The surface this minibinder covers is a stretch of β-strands and their flanking loops, where acidic side chains lie among aromatic and aliphatic ones. It belongs to a SUKH-4 immunity protein from Streptomyces.

The target's sequence: MILELLPEVGVATLRLGMSADDAVGAARELGFAPSDPDYGDAPGQVLCEHAESQTEFNLGFTKGALTDIHVYRFRVEDADVAVVLDGFDVFRTPSEELLERLEERGHTVEQNDDGVDTLPDLRVILSNESSFDYPMDEEGDPIYFDYALVTSVDFRGPRGD

The starting binder, 85 residues long: MSIEDYLEIVKDFLDDKKKTYLSLQKDLNDDEDDFITIQLRRFDDGVIRVYIKRVNDKGLEVLKLKVSKDPEEIYKIVEEILKKA

Modelled complex:
């Protein structure tokens, strides 16, 4: 299964702007199920789980519209799942190499104090702080990113402004 | 709901190892365009993921994304953020 990150558009068949029922329906067609099927009429977020790979979508809504799609890395290393950005397998390309390749293609990479990598020109966030069960290098650091965010809104960060 | 009501729900989740998912929203205005969402996910190995975001007219802010096996650490994270919002 290939889950393409489409900056400012969506992820796979999920589209920014969908209602909660439409977004969860699209996630179900991909084999993801809501963690709480009774998520209500106007949820602020819905977590959807792919049981075989333990890949997850967190679907964020504002005023009934999907505004942010959070993707959590599969917890099964040989899972038949690829999360792809600009032709790169995000969760299977070493994080430093992925950032170098994205910069070589002209994307801006910014890193905050928490180690979160932001691609502001794409409205994409990448992180490796949200799981503990991945391949580590010899120094005990995560090799791969474990989280990706695609959003229609700006990042304002804790700085506010 | 009061901050104490939210924290009681969080504590009940953390104390019950059979619960795997909790989703909460705290609206900061009446127009549903300034709010905080909190998500707790418990995995089979006892790891808990806390995810907290704020959405308002300035955009989306990820306030916390963290994993821990210590429920008290997770509770303090949620408490601190709710009291500052």
């Amino acid at each position: 299964m290939i889950l393409e990150l489409l900056p400012e558009v969506g992820v796979a068949t999920l589209r920014l702007g969908m209602s909660a029922d439409d977004a969860v329906g699209a996630a179900r067609e991909l084999g993801f199920a809501p963690s709480d099927p009774d998520y209500g009429d106007a949820p602020g977020q819905v977590l959807c789980e792919h049981a075989e790979s333990q890949t997850e979508f967190n679907l964020g809504f504002t005023k009934g519209a999907l505004t942010d799609i959070h993707v959590y890395r599969f917890r099964v290393e040989d899972a038949d799942v690829a999360v792809v950005l600009d032709g790169f397998d995000v969760f299977r390309t070493p994080s430093e190499e992925l950032l170098e390749r994205l910069e070589e293609r002209g994307h801006t990479v910014e890193q905050n104090d928490d180690g979160v990598d932001t691609l502001p020109d794409l409205r994409v966030i990448l992180s490796n702080e949200s799981s503990f069960d991945y391949p580590m290098d010899e120094e005990g650091d995560p090799i791969y990113f474990d989280y990706a965010l695609v959003t229609s809104v700006d990042f304002r960060g804790p700085r506010g402004d | 709901m009061s901050i104490e009501d939210y924290l009681e729900i969080v504590k009940d989740f953390l104390d019950d190892k059979k619960k795997t998912y909790l989703s909460l929203q705290k609206d900061l205005n009446d127009d549903e365009d300034d709010f905080i969402t909190i998500q707790l996910r418990r995995f089979d190995d006892g790891v808990i993921r806390v995810y907290i975001k704020r959405v308002n007219d300035k955009g989306l802010e990820v306030l916390k994304l963290k994993v821990s096996k210590d429920p008290e650490e997770i509770y303090k994270i949620v408490e601190e953020i709710l009291k500052k919002a």

All structures here are modelled, and every effect on binding is predicted from them rather than measured. Each mutant is built on the current lead, initially the starting binder, and compared with it.

What does L60Y/E61Y do in the binder's fourth strand? Predicted affinity is lower. L60 rests against the target's D68 and V153 and makes backbone hydrogen bonds with D154 and R156. Tyrosine adds hydrogen bonds to the target's D68 and H70 but loses the backbone bond to R156, while Y61 keeps contact with target G157 and gives up P158. The rings may fit poorly along this loop, though neither edit can be blamed alone.

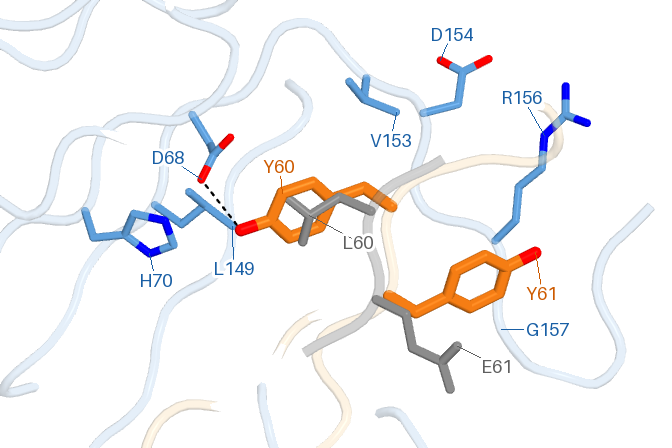
L60Y/E61Y near target D68, H70, V153 and G157, with old side chains in gray, new ones in orange and target residues in blue. Only one of the repeated predictions is pictured each time, with dashes for its possible hydrogen bonds; the text follows the consensus of the predictions, so the two can differ.

How about N56D/V67A, in a binder loop and the fourth strand? This mutant has higher predicted affinity and becomes the current lead. N56 has no lasting partner, whereas D56 forms a salt bridge with the target's R156. Alanine at 67 still touches target S131 and gains a backbone hydrogen bond with E129. Charge pairing, a closer backbone approach or both could be responsible.

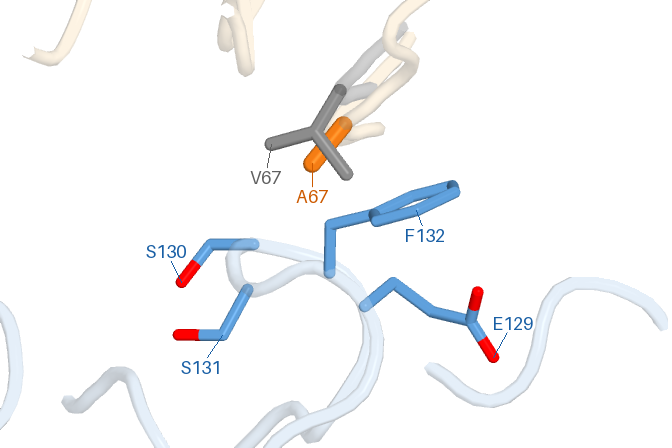
V67A beside the target's E129, S130, S131 and F132.

What happens with K53Y, in the third strand? Predicted affinity is much lower. The lysine's salt bridge to target D68 gives way to a hydrogen bond, and the ring leans on target H70. The binder's D56 also loses its bridge to R156. A neutral hydroxyl seems a poor substitute for a positive charge here.

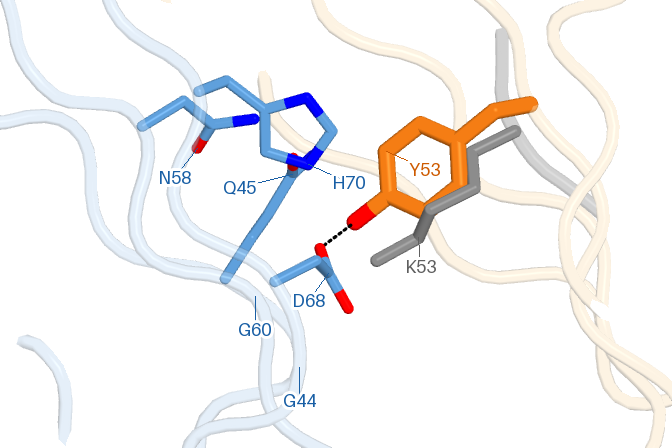
K53Y with target residues including Q45, D68 and H70.

Does Q25K, in the first strand, make a difference? Predicted affinity is about the same, so the edit is not kept. Glutamine only grazes the target's G44, and lysine lies more fully against it, but glycine offers little surface and no charge to pair with.

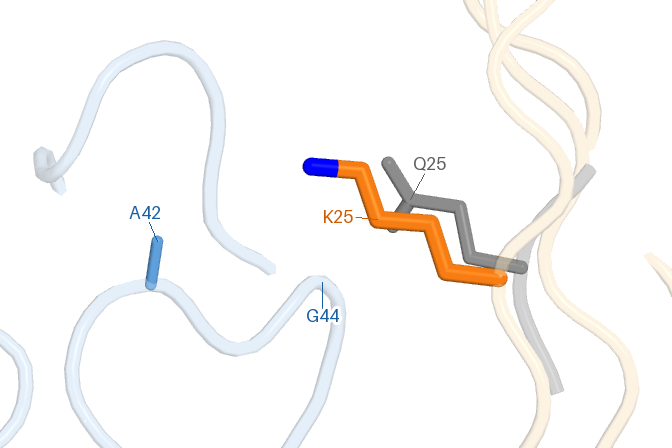
Q25K near the target's A42 and G44.

And D57E, in a binder loop? It leaves predicted affinity essentially unchanged, and D57 stays. Neither acid holds a steady contact with the target, so the extra length presumably has nothing to act on.

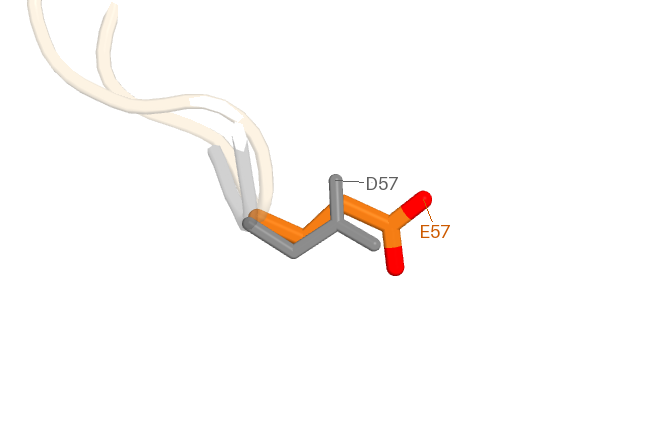
D57E, with no target residue near enough to be shown.

What follows from L60N? The result is far lower predicted affinity. In the current lead, L60 nestles against the target's D68, V153 and F155. Asparagine hydrogen-bonds to target D68 and T151, but loses the F155 contact and the backbone bond to R156. As with tyrosine, new hydrogen bonds apparently fail to make up for the way leucine fits.

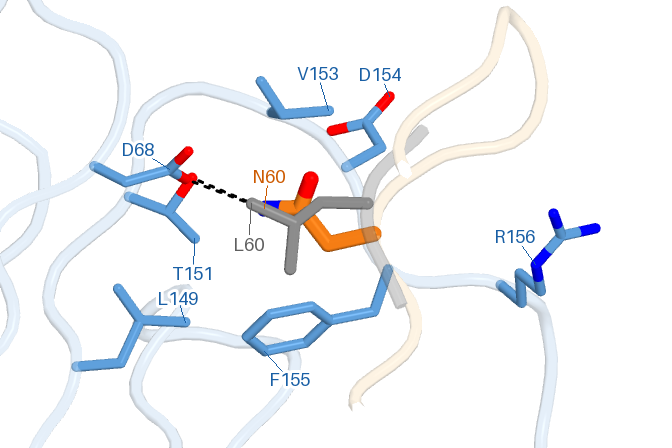
L60N among the target's D68, T151, V153, F155 and R156.

How does L24F, in the first strand, fare? Predicted affinity hardly moves, and the current lead stands. Leucine just brushes the target's Q45, and phenylalanine finds no stable partner, suggesting that this position contributes little to the interface.

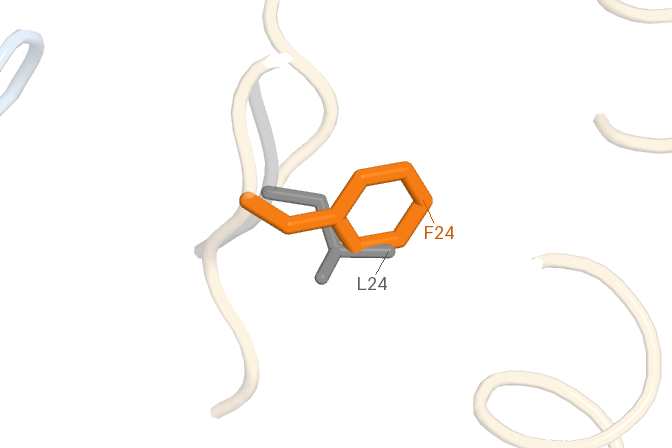
L24F, with no target residue close enough to appear.

What if the first and third strands change together, as S23Q/K53L? This pair gives much lower predicted affinity. S23 hydrogen-bonds to the target's Q45, and Q23 still reaches that residue through its backbone. L53 touches target H70 but cannot form the salt bridge with D68. Given K53Y, the missing charge is the likelier cause, although S23Q is not tested alone.

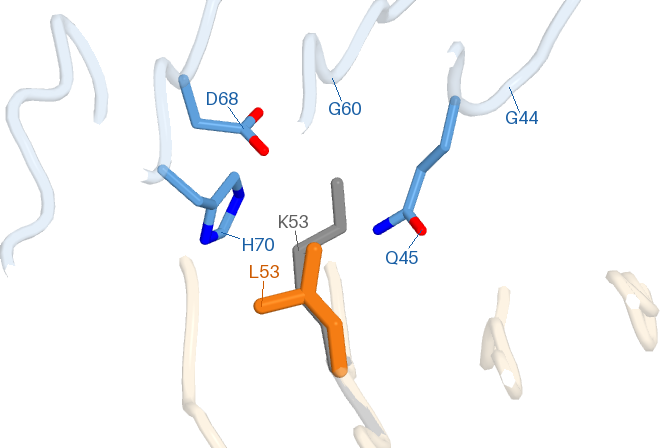
K53L facing the target's Q45, D68 and H70.

Where does R41I/V47F, in the second and third strands, take the design? To far lower predicted affinity. R41 forms salt bridges with the target's E49 and E56, which isoleucine trades for contact with L47 and N58. Position 47 of the binder moves from target F132 to S131. The whole binder also shifts, breaking the bridges from its D33 to target K63 and its R49 to target E56. Arginine may anchor the arrangement, but the bulkier phenylalanine could also displace it.

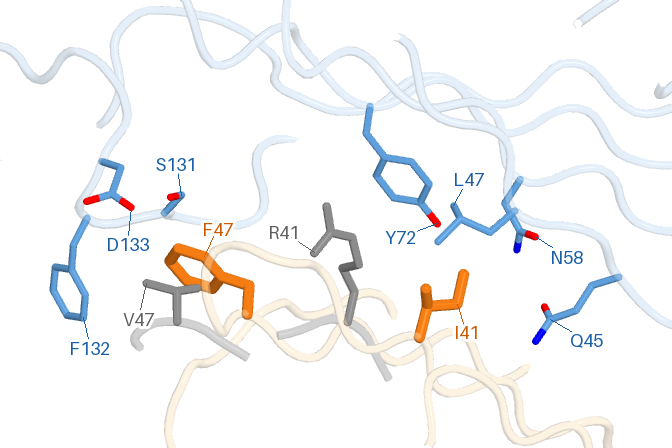
R41I/V47F with the target's L47, N58, S131 and F132.

What about a small polar side chain, K53N? Predicted affinity is again much lower. Asparagine only skims the target's Q45, the bridge to D68 disappears, and the binder's Y51 loses its hydrogen bond to target H70. Aromatic, aliphatic and polar replacements all remove the same salt bridge, which points to the charge of K53 as what matters.

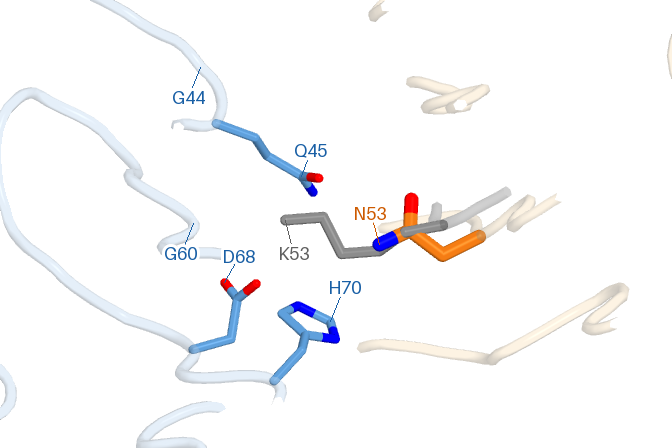
K53N near the target's Q45, D68 and H70.

How does the binder respond to L24T/L65R? Its predicted affinity is lower. Position 24 remains at the fringe of target Q45. In the fourth strand, L65 lies against the target's Y72, S130 and Y147; arginine keeps Y147 but exchanges the others for a hydrogen bond to S127, contact with E129 and a salt bridge with D146. This aromatic patch may prefer a nonpolar partner, though the edits are not separated.

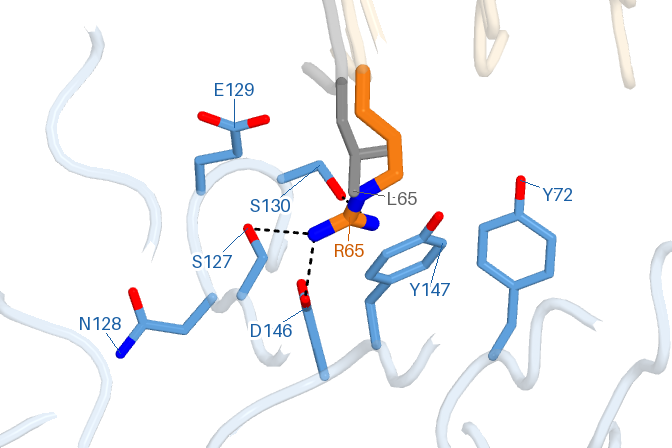
L65R among the target's Y72, S127, E129, D146 and Y147.

What comes of Y51L, in the third strand? Predicted affinity is higher, and the edit joins N56D/V67A in the current lead. Tyrosine both touches and hydrogen-bonds to the target's H70, while leucine keeps only the packing. Meanwhile the binder's K53 settles against target D68, and its L65 against E129. A smaller side chain may let these neighbours seat better, outweighing the lost bond.

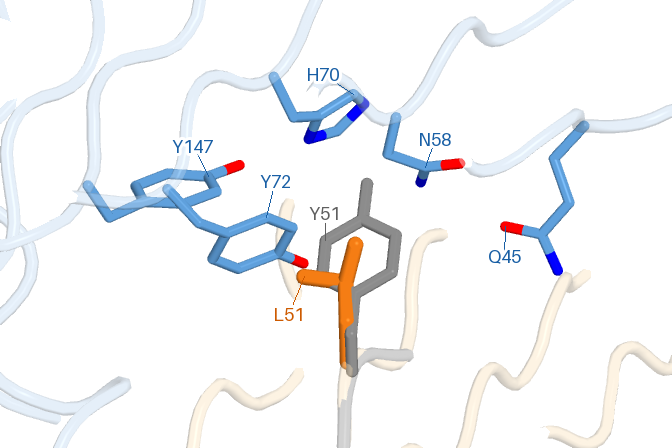
Y51L beside the target's H70, Y72 and Y147.

Does shortening a side chain with L65V matter? Predicted affinity stays about level, so leucine is retained. Valine keeps contact with the target's S130 and Y147 and loses E129, which now pairs with the binder's K66. Either aliphatic residue appears to serve here.

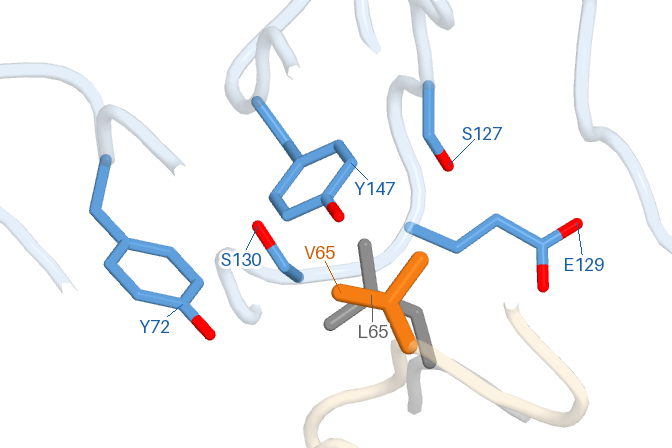
L65V near the target's E129, S130 and Y147.

What is the effect of R49Q, in the third strand? It makes predicted affinity far lower. Glutamine preserves the contacts with the target's Y72 and S130 and adds a hydrogen bond to the S130 backbone, but the salt bridge to E56 is gone. Some packing by the binder's Q39, K53 and L65 goes too. The acidic patch probably needs a positive partner at this position.

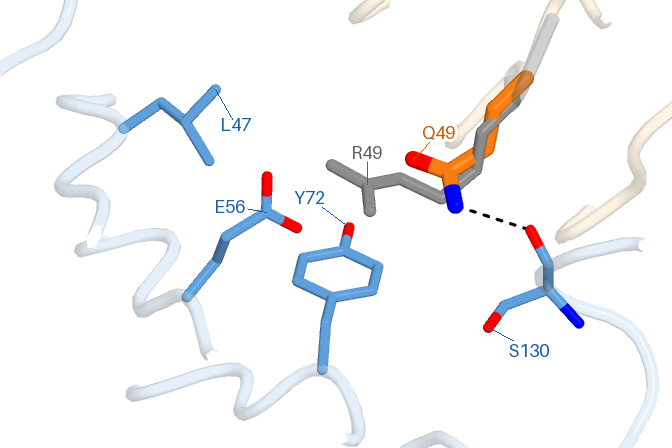
R49Q with the target's L47, E56, Y72 and S130.

And Q25F/A67D, in the first and fourth strands? There is no appreciable change in predicted affinity, and neither edit is carried forward. F25 lies against the target's G44, which glutamine scarcely reaches. D67 keeps target S130 and gains F132, but loses S131 and the backbone bond with E129. These changes may cancel, or may simply count for little.

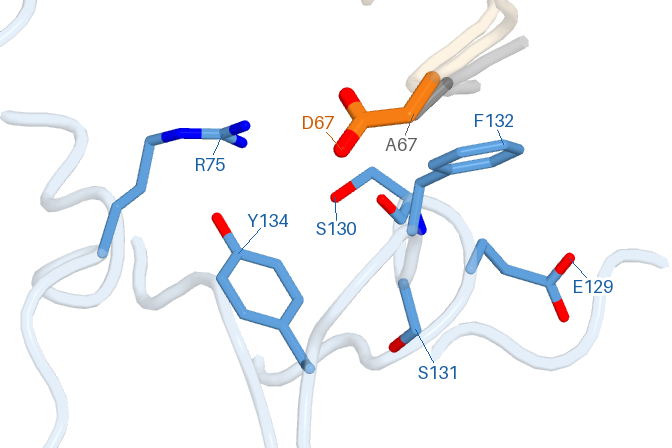
A67D beside the target's E129, S130, S131 and F132.

The best design overall is therefore N56D/V67A plus Y51L, with far higher predicted affinity than the starting binder.

Its sequence: MSIEDYLEIVKDFLDDKKKTYLSLQKDLNDDEDDFITIQLRRFDDGVIRVLIKRVDDKGLEVLKLKASKDPEEIYKIVEEILKKA

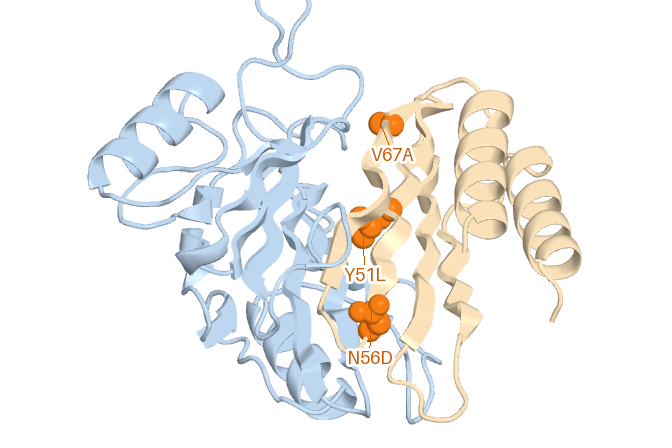
The final complex, with the target in pale blue, the binder in pale orange and the side chains of Y51L, N56D and V67A as orange spheres.

So what does this target want from a binder? The predictions favor positive side chains facing its acidic strands: K53 for target D68, R49 for E56, and probably R41 for E49 and E56. They favor aliphatic residues alongside these, with leucine at 51 against target H70, leucine at 60 against V153 and F155, and leucine or valine at 65 against Y147. An acid at 56 opposite target R156 and alanine at 67 are favored as a pair, while binder positions 24, 25 and 57 seem to matter little. What the predictions warn against is removing the central positive charges, or trading well-fitted nonpolar contacts for extra polar bonds.